# Editing an antibody Fv against a DNA repair methyltransferase

The surface covered by this antibody combined loops rich in glycine and small polar residues with a neighbouring helix bearing aliphatic and acidic side chains. It belonged to methylated-DNA--[protein]-cysteine S-methyltransferase from a Syntrophomonadaceae bacterium. All structures and binding outcomes here came from a computer model, not from laboratory measurement.

Target sequence: MKEAFRQLELYLAGKLKRFDLPLKAEGTPFMKKVWEKLVEVPYGTTASYKDLAIASGNPKAVRAVGMANARNPIAIFIPCHRIIGTNGKLVGYGGGLELKTWLLDMEASHSLEELPGR

Starting antibody: VH: QVQLVQSGAEVKKPGSSVKVSCKASGGTLSKYFVSWVRQAPGQGLEWMGGILERYRYKNYAQKFQGRVTITADESTSTAYMELSSLRSEDTAVYYCARDNNEVSYPDPGGGYGMDIWGQGTTVTVSS VL: QSALTQPASVSASPGQSITISCTGTSSDVDDYEDVSWYQQHPGKAPKLLIFDDSKRASGVSHRFSGSKSGNTASLTISGLQAEDEADYYCASDFESEGRVFGTGTKVTVL

In silico complex, binder last:
Amino acid sequence: MKEAFRQLELYLAGKLKRFDLPLKAEGTPFMKKVWEKLVEVPYGTTASYKDLAIASGNPKAVRAVGMANARNPIAIFIPCHRIIGTNGKLVGYGGGLELKTWLLDMEASHSLEELPGR
Amino acid sequence: QVQLVQSGAEVKKPGSSVKVSCKASGGTLSKYFVSWVRQAPGQGLEWMGGILERYRYKNYAQKFQGRVTITADESTSTAYMELSSLRSEDTAVYYCARDNNEVSYPDPGGGYGMDIWGQGTTVTVSS
Amino acid sequence: QSALTQPASVSASPGQSITISCTGTSSDVDDYEDVSWYQQHPGKAPKLLIFDDSKRASGVSHRFSGSKSGNTASLTISGLQAEDEADYYCASDFESEGRVFGTGTKVTVL
């Protein structure tokens, strides 16, 4: 518990890009697969519900992926805010769209600082 | 105000690749969804894919998945589209276009439209 | 399969009104969202006329109006003028497929 709060503080300060915690989330086998793939979406990036369905082994299961994303029991540590709608539209987030936008912008600004020069 | 200026016309052989650039002047691209659209001679408009650079989001039309790569460079306000394994039927005018809404301020009741277009880049694929 | 079907051509005399339809080829209308409309003159890039089903883009004449009912969107051009002779395309976003353009309509002013 104390280590989780330490990592969360570093993450919110833009100083941690990947959590190193033993996460245990209860759900169906499909939900757990979705959450495993969700954790693989890199800091400062996003994916669609369709991308997540493909990665989870059932490309036709977009609605079921959306439900698994909404039932994420440990937001931020499992980064459901990184899933966005078609053509970049921000849709549904348990903490509200303002928080989702804030998290995405925070991650993007710290990722751009670390990108190779172009 | 904002203009999208594309790279010049290209003539390519079958099996090669082409990379088209789209530079914004008077504004930025990184917070907007930017699409690539092509039009073969005498044909309609065909969406190829797009990018939202700020959030590193890309979406490709299934027809072009595996052949198209869309990238962007925020420091130069330039988007790129590369199409590989060219065929004669890839002969077309290629456009870039920017959506009318900045994604950082999502419009919860609205849809998007492509309100700023580049001038187009003619790509000819011939043996 | 998501597709947007338009009539191939429509013609009318100056001053008349025309309507261009844009119909989903699937009975699942929930697969596509807000419709936008584009005008394209020969040799030119498309120009946005309508977005979000019925909202006019900045600087677009009130002679252009858009609507949507069921699986069919419509663009109406009232008071038809010679410069309205062009190709017209609808477009929409589909959750599973991304953006799709309609088949296109050539408008001829007689």

H: and L: mark the antibody's heavy and light chains, each numbered sequentially, and residues without a prefix belong to the target.

At the start, CDR-H2 reached from the loops around Thr46 and Asn87 to the helix at Asp105. CDR-H1 and CDR-L3 also met Asn87, while CDR-H3 lay against Lys89. Each round was built on, and compared with, the best design so far, called the baseline.

## Round 1: proline in place of H:Tyr57, threonine in place of L:Ser96, serine in place of L:Arg99

By the model, this variant was far less likely to bind and was discarded. H:Tyr57 had rested against Ser48, Ile84, Asn87 and Gly88 and hydrogen-bonded to the Asn87 backbone, whereas the light-chain residues only grazed the target. No reliable complex emerged. Proline removes the aromatic ring and restricts the backbone, making it the likeliest cause, though it was not tested alone.

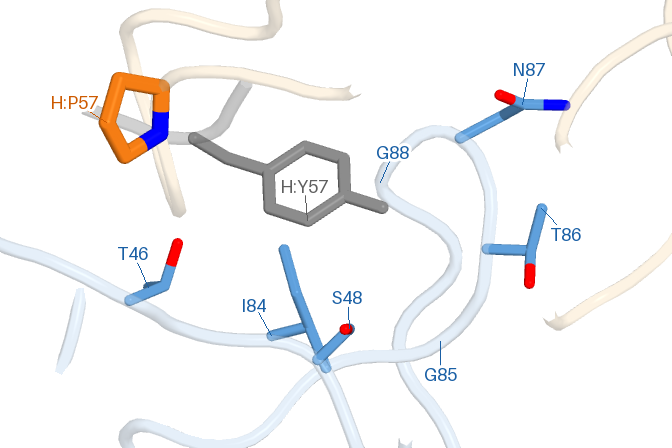
Proline in place of H:Tyr57, overlaid on the baseline pose near Ser48, Ile84 and Asn87, with the old side chain gray, the new orange and target residues blue. Only one of the repeated predictions is pictured each time, with dashes for its possible hydrogen bonds; the discussion ignores those that don't recur across predictions.

## Round 2: histidine in place of H:Phe33, tryptophan in place of H:Gly110, glutamate in place of H:Tyr112

Binding became far less likely in the model, so the baseline stayed. H:Phe33 had leaned on Asn87 and H:Tyr112 on Lys89, while H:Gly110 had no consistent partner. The variant could not be placed reliably. Lost packing or crowding by tryptophan may have contributed.

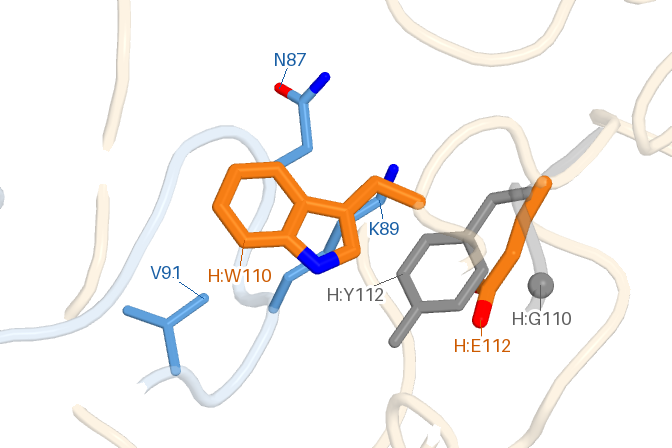
Glutamate in place of H:Tyr112 and tryptophan in place of H:Gly110, overlaid on the baseline pose near Asn87 and Lys89.

## Round 3: serine in place of H:Arg54, aspartate in place of H:Asn59, leucine in place of L:Gly98

The model judged this combination far less likely to bind, and it was dropped. H:Arg54 had formed a salt bridge with Asp105 and contacted Ala108, while the other two residues brushed the Thr86 loop. The new pose was uncertain, but short, neutral serine could plausibly have lost hold of the helix.

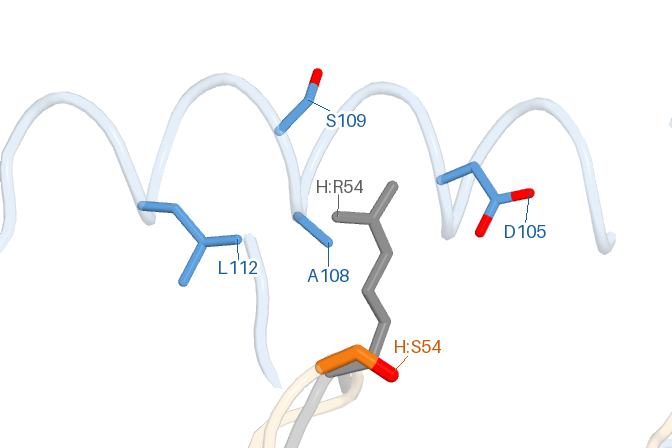
Serine in place of H:Arg54, overlaid on the baseline pose near Asp105 and Ala108.

## Round 4: glutamine in place of H:Glu53

This edit made binding less likely, by the model, and was not kept. It removed a negative charge, but the glutamate had no persistent target contact and the variant had no dependable pose. The contacts did not explain the loss.

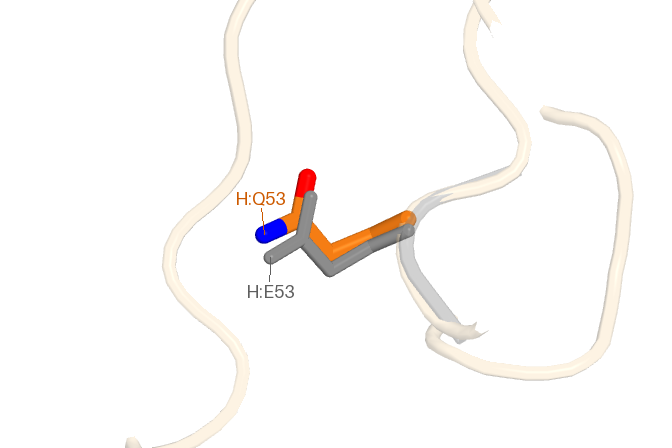
Glutamine in place of H:Glu53, with no target residue near enough to draw.

## Round 5: tyrosine in place of H:Arg54, arginine in place of H:Tyr55, aspartate in place of L:Ser96

Predicted to be far less likely to bind, this variant was set aside. The edits removed both the arginine paired with Asp105 and the tyrosine that lay against Leu104 and hydrogen-bonded to Asp105. L:Ser96 had only skimmed Lys50. No clear pose resulted, suggesting that the charge and the ring could not simply trade places.

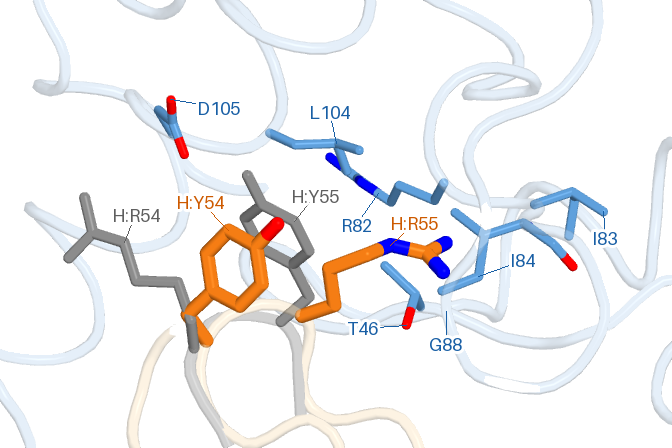
Tyrosine in place of H:Arg54 and arginine in place of H:Tyr55, overlaid on the baseline pose near Thr46, Leu104 and Asp105.

## Round 6: arginine in place of H:Tyr112

The antibody was more likely to bind, by the model, and became the baseline. Tyrosine had packed against Lys89, yet arginine made no lasting target contact. The gain belonged to this single edit, but its contacts offered no explanation.

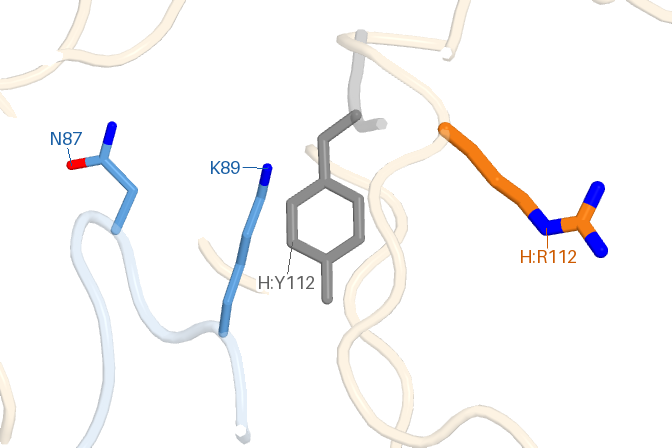
Arginine in place of H:Tyr112, near Asn87 and Lys89.

## Round 7: isoleucine in place of H:Phe33, tyrosine in place of L:Phe94, asparagine in place of L:Gly98

These edits left the antibody far less likely to bind in the model, and none was retained. H:Phe33 had pressed against Asn87, while the light-chain pair made only glancing contacts around Thr86. Branched isoleucine may have been a poor substitute for a flat ring, although no trustworthy pose was available to check.

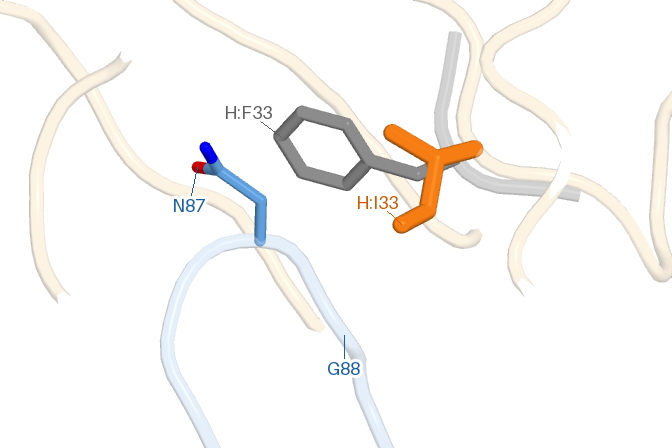
Isoleucine in place of H:Phe33, overlaid on the baseline pose near Asn87 and Gly88.

## Round 8: threonine in place of H:Val103, glutamate in place of H:Asp107, leucine in place of L:Tyr32

The model found binding about as likely as before, and the baseline stood. Threonine, similar in shape to valine, preserved the packing against Leu90. The other two positions had no regular contact before or after. Elsewhere, H:Asn101 gained a hydrogen bond to the Gly88 backbone while L:Glu95 lost one to the Thr86 backbone, perhaps an even trade.

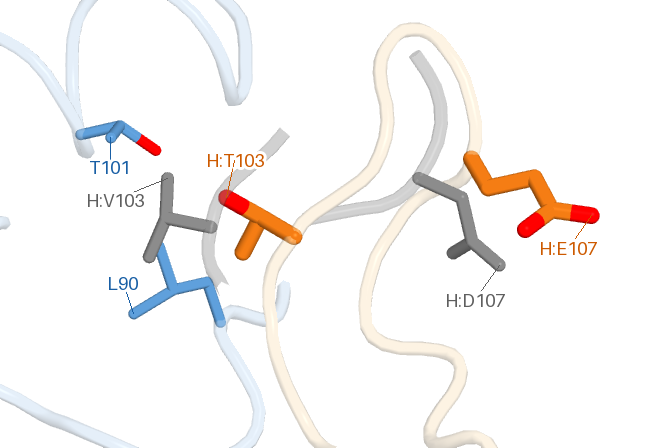
Threonine in place of H:Val103 and glutamate in place of H:Asp107, near Leu90 and Thr101.

## Round 9: leucine in place of H:Pro108, arginine in place of H:Gly109, aspartate in place of L:Glu33

The predicted likelihood of binding hardly moved, so these edits were left behind. Leucine contacted Leu97 as proline had, and arginine lost glycine's faint contacts with Lys89 and Leu90. The aspartate formed a salt bridge with Lys89, and H:Tyr55 reached Ala108. Added contacts thus brought no net benefit, possibly because pairing exposed charges costs them favorable interactions with water.

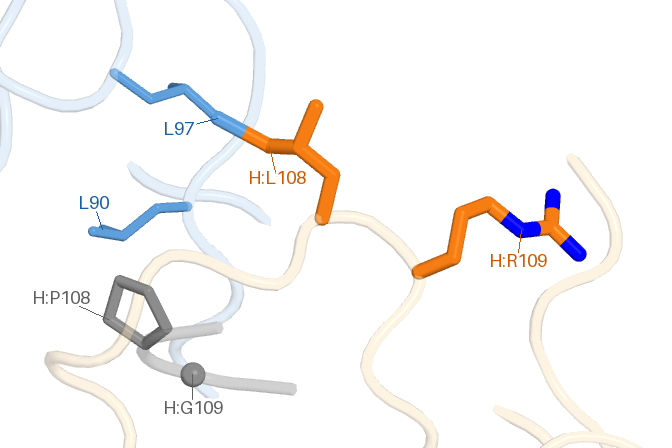
Leucine in place of H:Pro108 and arginine in place of H:Gly109 near Leu90 and Leu97, with the old binder overlaid on the new pose.

## Round 10: tryptophan in place of H:Arg54, phenylalanine in place of H:Tyr57, arginine in place of H:Asn101

By the model, this design was far more likely to bind, and all three edits were carried forward. Tryptophan exchanged the Asp105 salt bridge for a hydrogen bond and lay against Ala108 and Ser109. Its indole offers both a hydrogen-bond donor and a broad face, which probably suited this helix.

Phenylalanine gave up tyrosine's hydrogen bond to the Asn87 backbone but extended the packing to Thr46, Ala47 and Ser48. Position H:101 had no stable contact in either form. Elsewhere, L:Val29 met Val62 and the L:Phe94 backbone bonded to Thr86, while L:Asp93 lost a salt bridge with Lys89. No single edit could be credited.

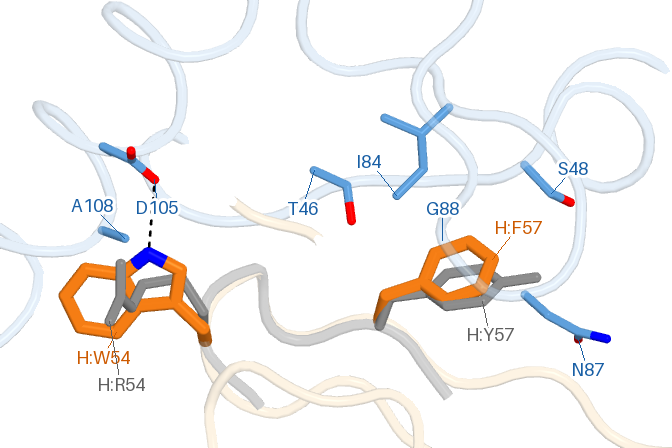
Tryptophan in place of H:Arg54 and phenylalanine in place of H:Tyr57, near Thr46, Ile84, Asp105 and Ala108.

## Round 11: tyrosine in place of H:Arg56, glutamate in place of L:Asp93, tyrosine in place of L:Phe94

Binding was predicted to be far less likely, and the baseline held. H:Arg56 had rested on Thr45, L:Asp93 had hydrogen-bonded to Asn87, and the L:Phe94 backbone to Thr86. The model found no convincing arrangement. Glutamate's extra carbon may have spoiled the fit at Asn87, but either tyrosine could also have been responsible.

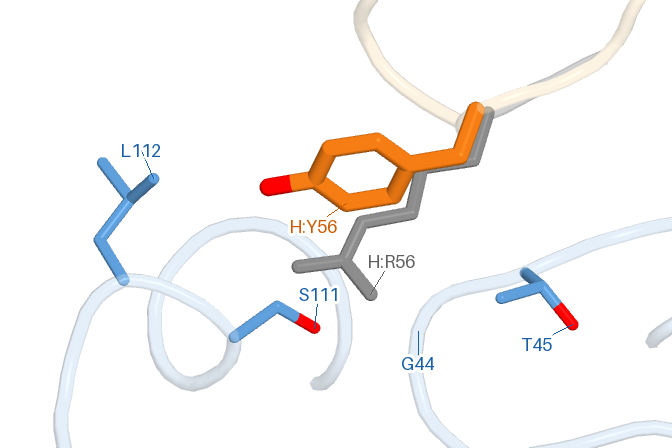
Tyrosine in place of H:Arg56, overlaid on the baseline pose near Gly44 and Thr45.

## Round 12: arginine in place of H:Tyr55, arginine in place of L:Ser96, glutamine in place of L:Gly98

The model rated this variant far less likely to bind, and it was discarded. H:Tyr55 had hydrogen-bonded to Thr46 through its backbone, lain against Leu104 and bonded to Asp105, whereas the light-chain contacts were marginal. With no reliable new pose, losing the tyrosine was the leading suspect, as this edit also featured in round 5.

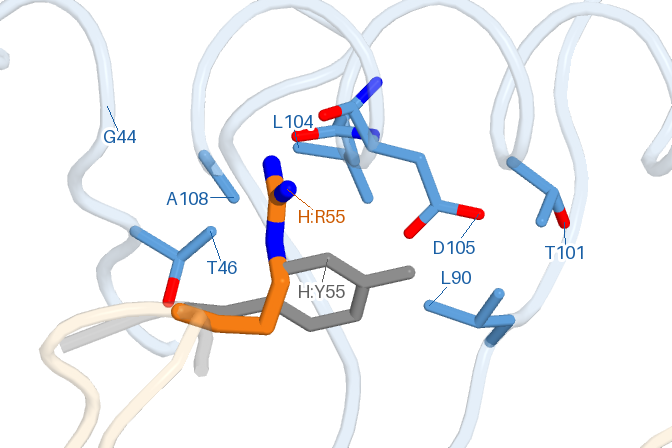
Arginine in place of H:Tyr55, overlaid on the baseline pose near Thr46, Leu104 and Asp105.

## Round 13: glutamine in place of H:Glu53, alanine in place of H:Gly110, threonine in place of H:Arg112

Together these edits made binding more likely, by the model, and entered the baseline. H:Arg112 had by now acquired a hydrogen bond to the Asn87 backbone, and the shorter threonine bonded to that residue's side chain instead. Alanine grazed Lys89 as glycine had. Glutamine, unfavorable alone in round 4, made no consistent contact, and its contribution here was unknown.

Elsewhere, H:Arg56 bonded to the Gly44 backbone, the H:Tyr60 backbone bonded to Lys50, and L:Asp93 met Thr86. Packing was lost between H:Phe57 and Asn87, L:Val29 and Val62, and L:Glu95 and Thr86. The gain may have reflected a resettling of the whole interface.

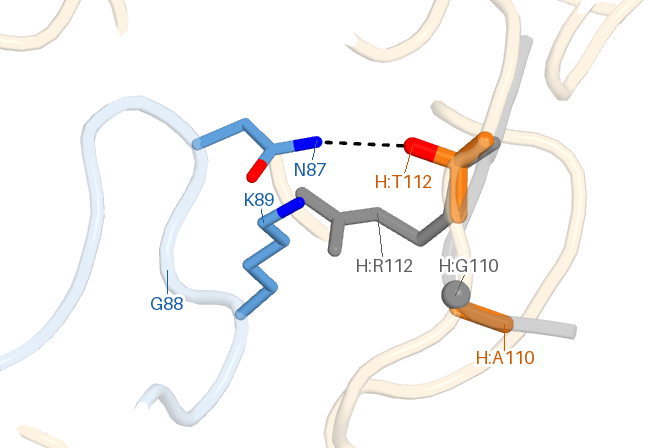
Threonine in place of H:Arg112 and alanine in place of H:Gly110, near Asn87 and Lys89.

## Round 14: asparagine in place of H:Tyr55

With this edit alone, the antibody was far less likely to bind in the model, so tyrosine stayed. No dependable pose remained. Asparagine can form hydrogen bonds, but it probably lacked the reach and surface to engage Thr46, Leu104 and Asp105 together.

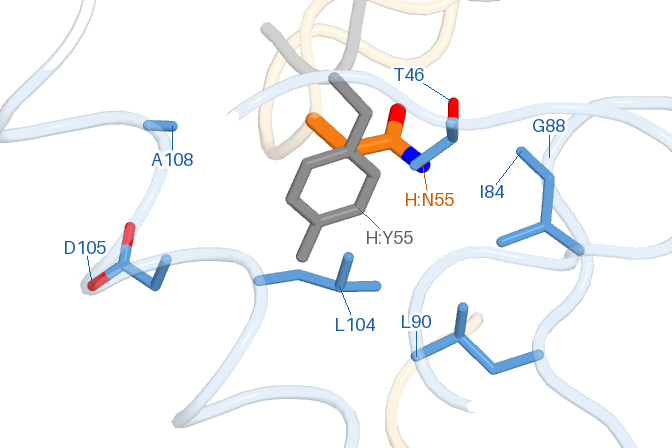
Asparagine in place of H:Tyr55, near Thr46, Leu104 and Asp105.

## The best design and what the predictions favored

The round 13 design was the best overall, with a confidently modelled interface, and was predicted to be far more likely to bind than the start. It carried H:Gln53, H:Trp54, H:Phe57, H:Arg101, H:Ala110 and H:Thr112, with the light chain unchanged.

Final antibody: VH: QVQLVQSGAEVKKPGSSVKVSCKASGGTLSKYFVSWVRQAPGQGLEWMGGILQWYRFKNYAQKFQGRVTITADESTSTAYMELSSLRSEDTAVYYCARDNREVSYPDPGAGTGMDIWGQGTTVTVSS VL: QSALTQPASVSASPGQSITISCTGTSSDVDDYEDVSWYQQHPGKAPKLLIFDDSKRASGVSHRFSGSKSGNTASLTISGLQAEDEADYYCASDFESEGRVFGTGTKVTVL

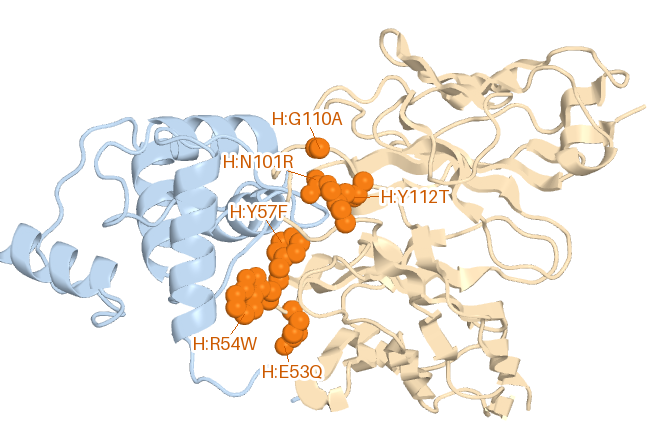
The final complex, with the target pale blue, the binder pale orange and side chains differing from the start as orange spheres.

The predictions favored an aromatic CDR-H2. Tyrosine at H:55, spanning Thr46, Leu104 and Asp105, had the clearest support. Tryptophan at H:54 against the helix and phenylalanine at H:57 across the Thr46 and Ile84 loops were favored as part of one combination.

Around Thr86 and Asn87, the preferred design combined the ring of H:Phe33 with short hydrogen-bonding side chains at H:Asn59, H:Thr112 and L:Asp93. Acidic light-chain residues met the basic rim, L:Asp31 at Arg63 and L:Glu33 and L:Asp34 at Lys89, although an extra salt bridge did not guarantee a predicted gain.

The predictions argued against replacing H:Tyr55 with asparagine or arginine. They also disfavored combinations containing proline at H:57, serine at H:54, a replacement for H:Phe33 or a longer acid at L:93. Of these warnings, only asparagine at H:55 rested on an isolated edit.